The starting design is a nanobody against the addiction module toxin RelE from Parvularculaceae.

Target sequence: MIRHHTVVETEEFAADARHLKISEEEVTRIITEVSLNPDGGDVIANSGGLRKVRIAGRGGGKSGGYRILVLYLNQTCPTYLFAILSKGERANFSKAELAELRMLAAETKRYWKERKR

Starting nanobody: EVQLVESGGGLVQPGGSLRLSCAASGVTFSDNVMGWFRQAPGKGREFVATHALTDLSDRTNYADSVKGRFTISRDNAGNSVYLQMNSLRAEDTAVYYCLFFSLGYTPSSSAGLYWGQGTQVTVSS

This is the structural model for those sequences.
């Protein structure tokens, strides 16, 4: 049995997926890939756990695949999907988007740290 | 689903005051962040103030540009957040967005980040 890490979709991620017209099957595939490798992707320095994860497109979305903004804390805490963009639409997340989510990531990390003692 | 309704925006002269309100409905998880971001024309959305409220924490944060002028608060139930804006300046002109972010997760709760529709604040003589 393959173990899947708990993944939480934020409403912001869900709204992005609807805007990009990503099928529910493709969203499920993206979630599954993150759940199997929750500490993957490129770490964003000084963010408290934010990472950029690249996932190949498999049809239904924009060409060039996806970039997902993910918060990974540790193996016992849920991984959060904060945002998604299609590389065919734009290349990366803006500084403003990252700044917004960095603040929420810090509060999320503090919240789970307080409960792990 | 959490829904946010903002109110209290308007036109005000420099040096004036406004109080923004945001009511959250559909809240099923009490540990959360509520707060305010704003977006001026031609600019990105920027942080204004947040209030993180949990059974272990009660923390406010302010952008440097509003410290001493703006105060964030909540009602007793914690489902509404307020922004008292004093000594308003032309650079405070923006659409102000309420945010709600659940800090935890349970199978019965909506996780995530929710934004209001925004309320316009215009500071002009």
């Amino acid at each position: 049995m393959i173990r899947h890490h708990t993944v939480v979709e934020t409403e912001e991620f869900a709204a992005d997926a609807r805007h990009l017209k990503i099928s529910e099957e493709e969203v499920t595939r993206i979630i599954t890939e993150v759940s199997l490798n929750p500490d993957g992707g490129d770490v964003i320095a000084n963010s408290g756990g934010l990472r950029k994860v690249r996932i190949a497109g498999r049809g239904g979305g924009k060409s060039g695949g996806y970039r997902i903004l993910v918060l990974y804390l540790n193996q016992t805490c849920p991984t959060y999907l904060f945002a998604i963009l299609s590389k065919g639409e734009r290349a990366n997340f803006s500084k403003a988007e990252l700044a917004e989510l960095r603040m929420l990531a810090a509060e999320t990390k503090r919240y789970w740290k307080e409960r792990k003692r | 689903e959490v829904q946010l309704v903002e109110s209290g925006g308007g036109l005000v002269q420099p040096g004036g005051s406004l109080r923004l309100s945001c009511a959250a409905s559909g809240v099923t998880f009490s540990d959360n962040v509520m707060g305010w971001f704003r977006q001026a024309p031609g600019k990105g959305r920027e942080f204004v103030a947040t209030h993180a409220l949990t059974d272990l924490s009660d923390r406010t944060n302010y952008a440097d540009s509003v410290k001493g002028r703006f105060t964030i608060s909540r009602d007793n139930a914690g489902n509404s957040v307020y922004l008292q804006m004093n000594s308003l300046r032309a650079e405070d002109t923006a659409v102000y967005y309420c945010l709600f972010f659940s800090l935890g997760y349970t199978p019965s709760s909506s996780a995530g980040l929710y934004w209001g529709q925004g309320t316009q604040v215009t500071v002009s003589s």

Both chains are numbered sequentially, without antibody numbering conventions. CDR1, CDR2 and part of the framework lie along the target helix running through Glu100 to Arg115. CDR3 spans that helix, the strand residues Val8, Tyr80 and Phe82, and an acidic patch at the target's Glu11 and Glu12. All structures and outcomes here are computed, with a predicted interface score rather than an assay deciding each result.

## Trial 1: Y105M

Y105M replaces a CDR3 tyrosine resting on the target's Val8. The score is essentially unchanged. Methionine lies against target Trp112 instead, perhaps trading one hydrophobic contact for a comparable one.

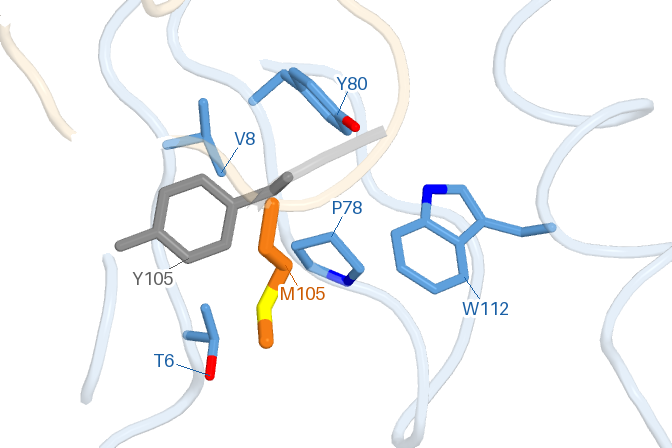
Y105M near target Val8 and Trp112, with the old side chain gray, the new one orange and target residues blue. The close-ups each come from a single predicted structure, whose polar contacts are dashed; the text goes by what most predictions agree on, which may be fewer bonds.

## Trial 2: L56V and L103F

Leu56 in CDR2 contacts target Glu114. Leu103 in CDR3 lies against target Glu107 and Tyr111, its backbone hydrogen-bonded to Tyr80. With L56V and L103F, predicted affinity holds steady. Valine only grazes Glu114, while phenylalanine keeps leucine's contacts and adds target Thr108, so the effects may offset each other.

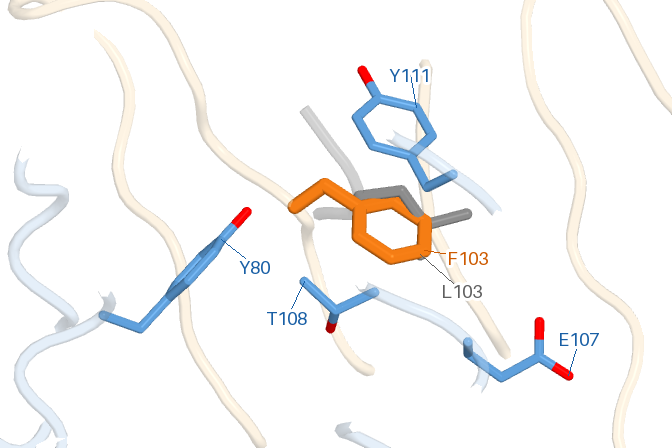
L103F with target Tyr80, Glu107, Thr108 and Tyr111.

## Trial 3: F101H

F101H alters the CDR3 ring that sits against target Phe82 and Leu104. It is a predicted loss, and the variant cannot be placed reliably. Histidine is probably too small or polar for this hydrophobic patch.

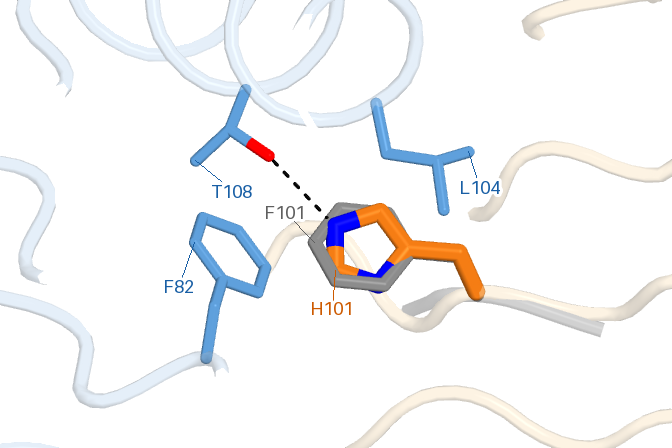
F101H with target Phe82, Leu104 and Thr108.

## Trial 4: Y114L

Tyr114 in CDR3 leans on target Glu11. Y114L leaves the modelled interaction about as strong as before. Leucine makes the same contact, suggesting that neither the ring nor the hydroxyl is needed.

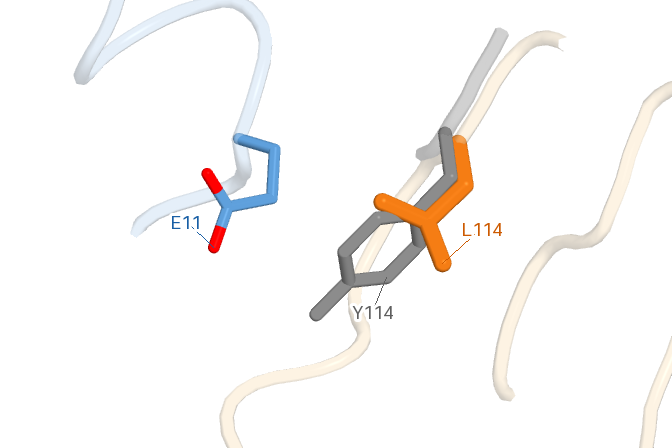
Y114L beside target Glu11.

## Trial 5: G112P and Y114F

G112P changes a CDR3 glycine that brushes target Thr10 and Glu11, and Y114F removes the hydroxyl from the ring against Glu11. The pair scores level with the running best. Proline settles on Thr10 and phenylalanine stays on Glu11, so the loop appears to tolerate some stiffening.

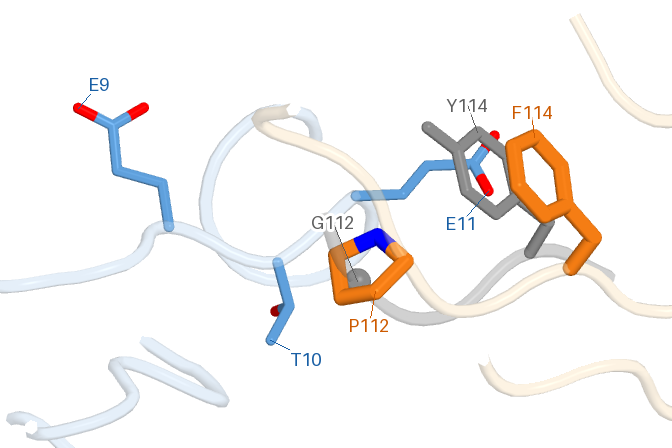
G112P and Y114F with target Glu9, Thr10 and Glu11.

## Trial 6: S57T and L103I

S57T alters a CDR2 serine just within reach of target Glu114, while L103I reshapes the leucine on target Glu107 and Tyr111. No real change in binding is predicted. Threonine remains peripheral. Isoleucine gives up Glu107 but keeps Tyr111 and the backbone bond to target Tyr80, which may be enough.

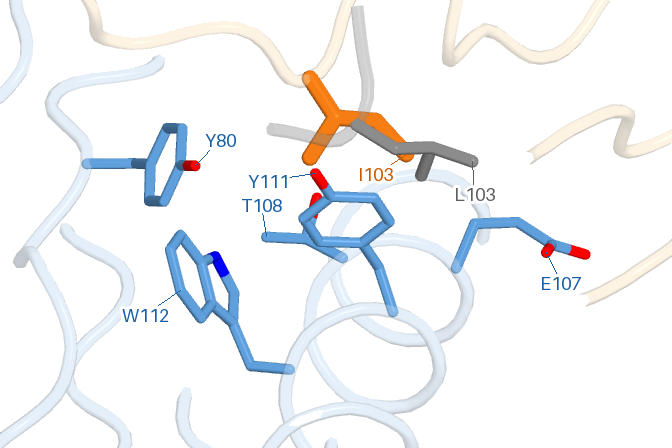
L103I with target Tyr80, Glu107 and Tyr111.

## Trial 7: R59K and G112S

Arg59 in CDR2 forms a salt bridge with target Glu107 and lies against the similarly charged target Arg110. R59K comes with G112S, at the glycine near target Thr10 and Glu11. Predicted affinity stays level. Lysine keeps the Arg110 contact without the bridge, and serine meets Glu11, so the bridge seems dispensable in this combination.

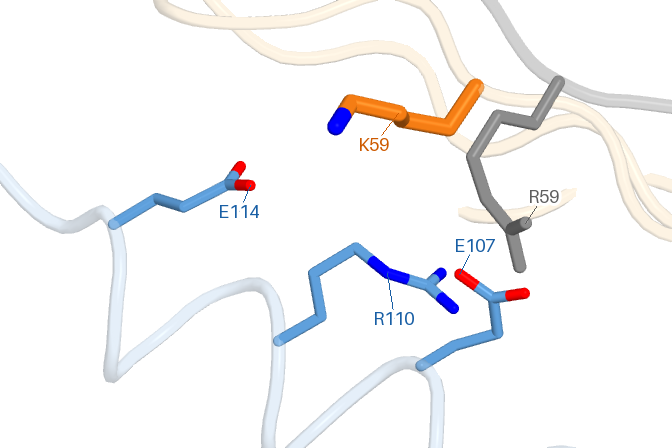
R59K with target Glu107, Arg110 and Glu114.

## Trial 8: G112R

G112R puts a positive charge on the binder position skimming target Thr10 and Glu11. The score shows no clear difference. Arginine hardly reaches Glu11 and forms no salt bridge, so it is probably poorly placed to use that charge.

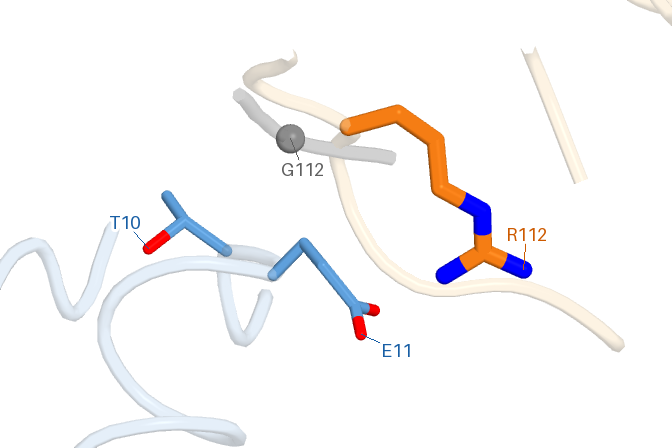
G112R near target Thr10 and Glu11.

## Trial 9: D55E and S110R

D55E lengthens a CDR2 acid that pairs with target Arg115, and S110R replaces a CDR3 serine with no lasting target contact. Predicted affinity rises, and both substitutions enter the running best.

Glu55 loses the salt bridge. The binder's new Arg110, however, bridges to target Glu9 and Glu11 and lies along Thr10 and Ala14, despite the nearby positive Arg18. Binder Ala111 also gains a backbone hydrogen bond with Glu9. Charge pairing by the arginine is the likely reason, though neither substitution is tested alone.

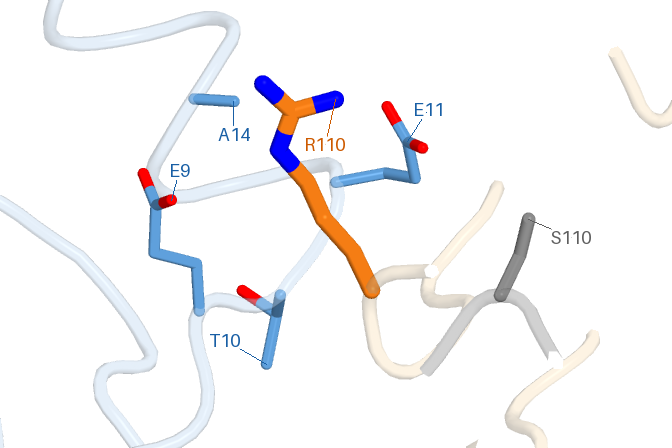
S110R with target Glu9, Thr10, Glu11 and Ala14.

## Trial 10: R59D

R59D reverses the charge of the CDR2 residue bridging to target Glu107 and touching target Arg110. The modelled interaction gets weaker. Aspartate pairs with that arginine but sits close to Glu107. Since lysine is tolerated without a bridge, repulsion is a likelier cause than the missing bond.

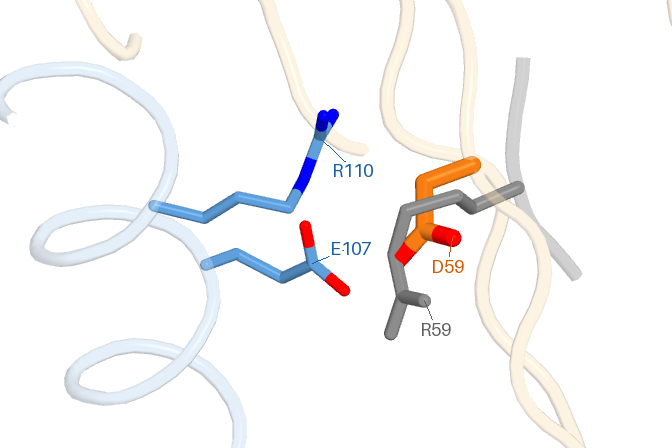
R59D with target Glu107 and Arg110.

## Trial 11: L113A

L113A shortens a CDR3 leucine lying against target Glu12 and Leu104. The result is a large predicted gain, and it is carried forward. Ala113 hydrogen-bonds to Glu12 through its backbone, although a few contacts elsewhere disappear. Leucine's bulk may have kept the loop from seating closely.

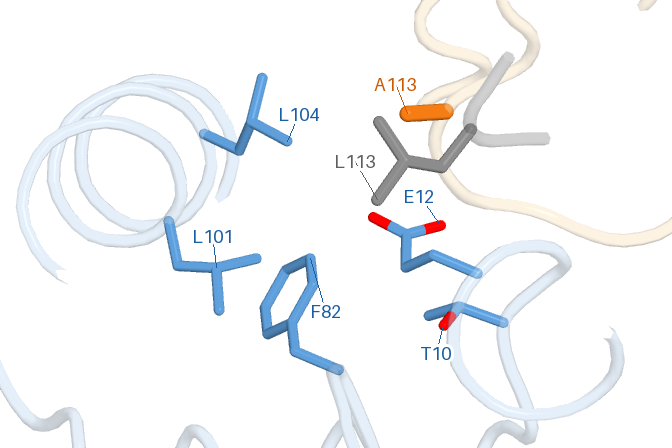
L113A with target Glu12, Phe82 and Leu104.

## Trial 12: A111N

In the running best, CDR3's Ala111 shares a backbone hydrogen bond with target Glu11. A111N is inferior by the score. Asparagine keeps that bond and reaches target Val8, but binder Leu103 loses its bond to target Tyr80. The larger, polar side chain may nudge the loop out of place.

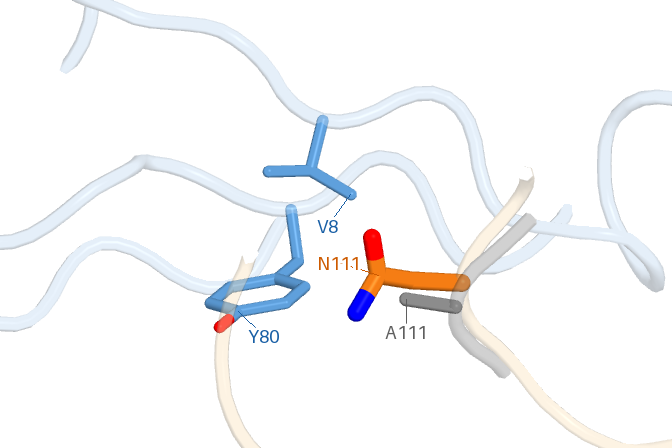
A111N with target Val8 and Tyr80.

## Trial 13: V33N and Y114K

V33N changes a CDR1 valine against target Glu107, and Y114K changes the CDR3 tyrosine on target Glu11. Predicted affinity falls sharply, and no dependable binding mode emerges. Both make a packing residue more polar, but their shares of the loss cannot be separated.

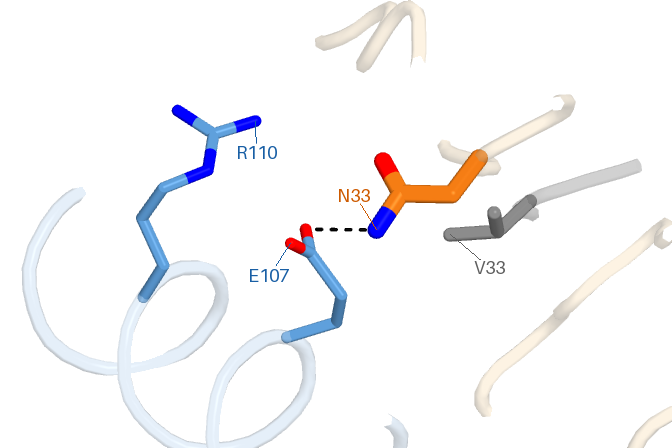
V33N with target Glu107 and Arg110.

## Trial 14: L56Y and F101Y

L56Y enlarges the CDR2 leucine on target Glu114. F101Y adds a hydroxyl to the CDR3 ring against target Phe82, Leu104 and Glu107. Together they are predicted to strengthen binding, and both join the running best.

Tyr56 covers target Glu114 and Arg115. Tyr101 keeps the ring's contacts and hydrogen-bonds to target Thr108 and the Leu104 backbone, apparently adding polar bonds without sacrificing hydrophobic packing. Binder Leu103 loses its bond to target Tyr80. Either tyrosine, or both, could account for the gain.

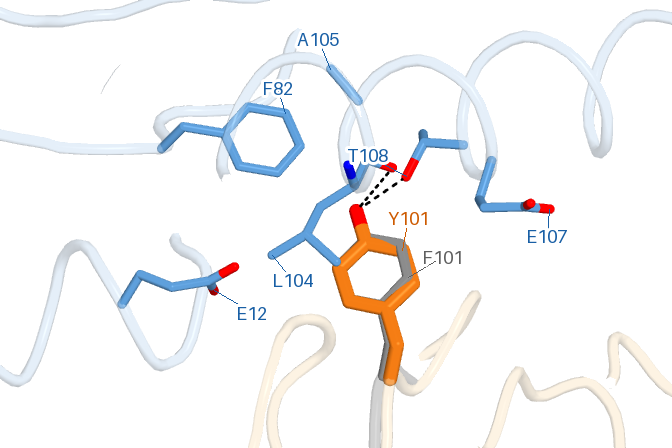
F101Y with target Phe82, Leu104, Glu107 and Thr108.

## Trial 15: L103K

L103K introduces a charge where the CDR3 leucine meets target Glu107 and Tyr111. This brings a large predicted loss, with no trustworthy pose. Phenylalanine and isoleucine are tolerated in earlier pairs, so the site probably needs a hydrophobic side chain despite the neighbouring acid.

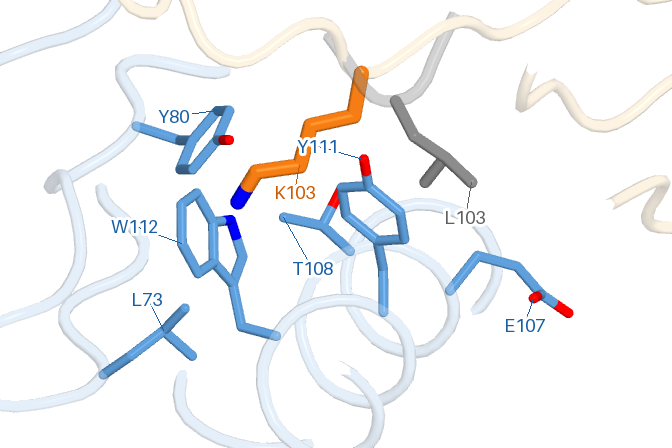
L103K laid onto the earlier design's pose, with target Tyr80, Glu107 and Tyr111.

## Trial 16: D31N and G112Q

Asp31 in CDR1 touches and hydrogen-bonds to target Tyr111, while binder Gly112 skirts target Thr10, Glu11 and Glu12. With D31N and G112Q, the modelled interaction gets much weaker. Asparagine loses the hydrogen bond, glutamine rests on Glu11, and binder Tyr101 loses its bond to the target's Leu104 backbone. These lost bonds may explain the drop, but neither substitution is isolated.

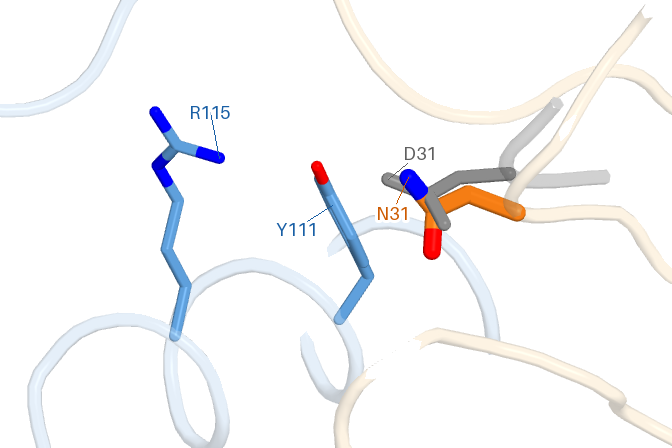
D31N with target Tyr111 and Arg115.

## Trial 17: Y101D and A113V

Y101D replaces the CDR3 ring bound to target Phe82, Leu104, Glu107 and Thr108. A113V enlarges the alanine held against target Glu12. The pair is far inferior by the score, and its placement is uncertain. An acid on a hydrophobic patch and extra bulk beside Glu12 are both plausible causes.

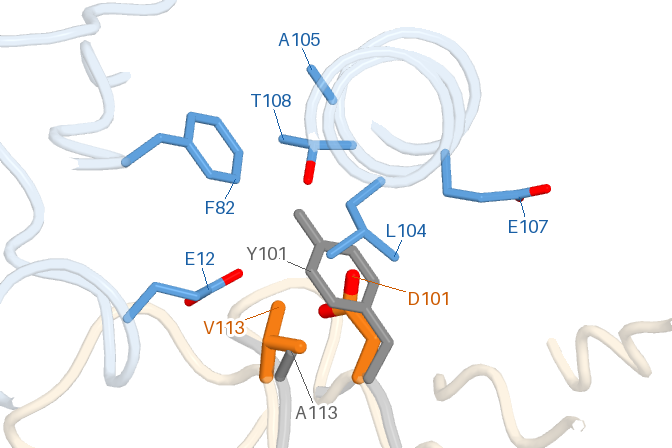
Y101D and A113V laid onto the earlier design's pose, with target Glu12, Phe82, Leu104 and Thr108.

## Trial 18: G112Y and A113T

G112Y and A113T enlarge two CDR3 neighbours, the glycine skirting target Thr10 to Glu12 and the alanine bonded to Glu12. They are predicted to weaken binding greatly. Tyrosine scarcely meets target Glu11, and threonine still hydrogen-bonds to Glu12, but binder Tyr101 loses its hold on target Glu107 and the Leu104 backbone. Crowding from either substitution may shift the loop.

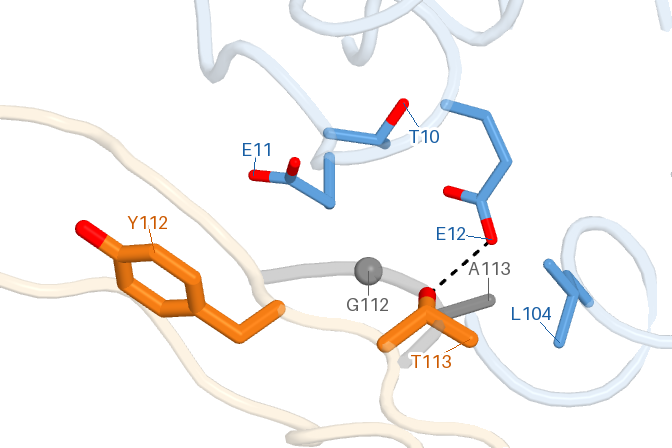
G112Y and A113T with target Thr10, Glu11, Glu12 and Leu104.

## The resulting design

The best design carries D55E, L56Y, F101Y, S110R and L113A. It is far superior to the start by the score, and its interface is predicted with confidence.

Final nanobody: EVQLVESGGGLVQPGGSLRLSCAASGVTFSDNVMGWFRQAPGKGREFVATHALTEYSDRTNYADSVKGRFTISRDNAGNSVYLQMNSLRAEDTAVYYCLFYSLGYTPSSRAGAYWGQGTQVTVSS

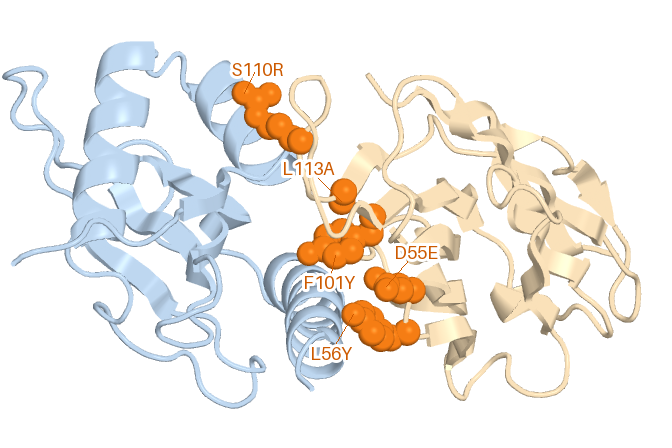
The whole final complex, with the target pale blue, the binder pale orange and side chains that differ from the start as orange spheres.

## What this target wants

The predictions favor a CDR3 that joins the target's hydrophobic patch to its acidic edge. Binder position 101 suits a large aromatic against target Phe82 and Leu104, with tyrosine also bonding to Thr108. Position 103 suits a hydrophobic side chain against target Tyr111. Arginine at binder position 110 pairs with target Glu11, while alanines at 111 and 113 accompany backbone bonds to Glu11 and Glu12. Shrinking 113 gives the largest predicted gain from a lone substitution.

Along the helix, the modelled interface uses binder Asp31 on target Tyr111, Val33 and Arg59 on Glu107, and Tyr56 on Glu114 and Arg115. Framework Phe37, Arg45 and Phe47, never varied, cover target Glu100 and Met103.

The predictions argue against histidine at binder position 101, lysine at 103, aspartate at 59, asparagine at 111 and bulk at 113. Aspartate at 101, asparagine at 31 or 33, and lysine at 114 are suspect, but appear only in pairs. Position 105 accepts methionine, and 114 accepts other hydrophobic residues. Position 112 is permissive in the starting design, but that freedom may not hold once 113 is alanine.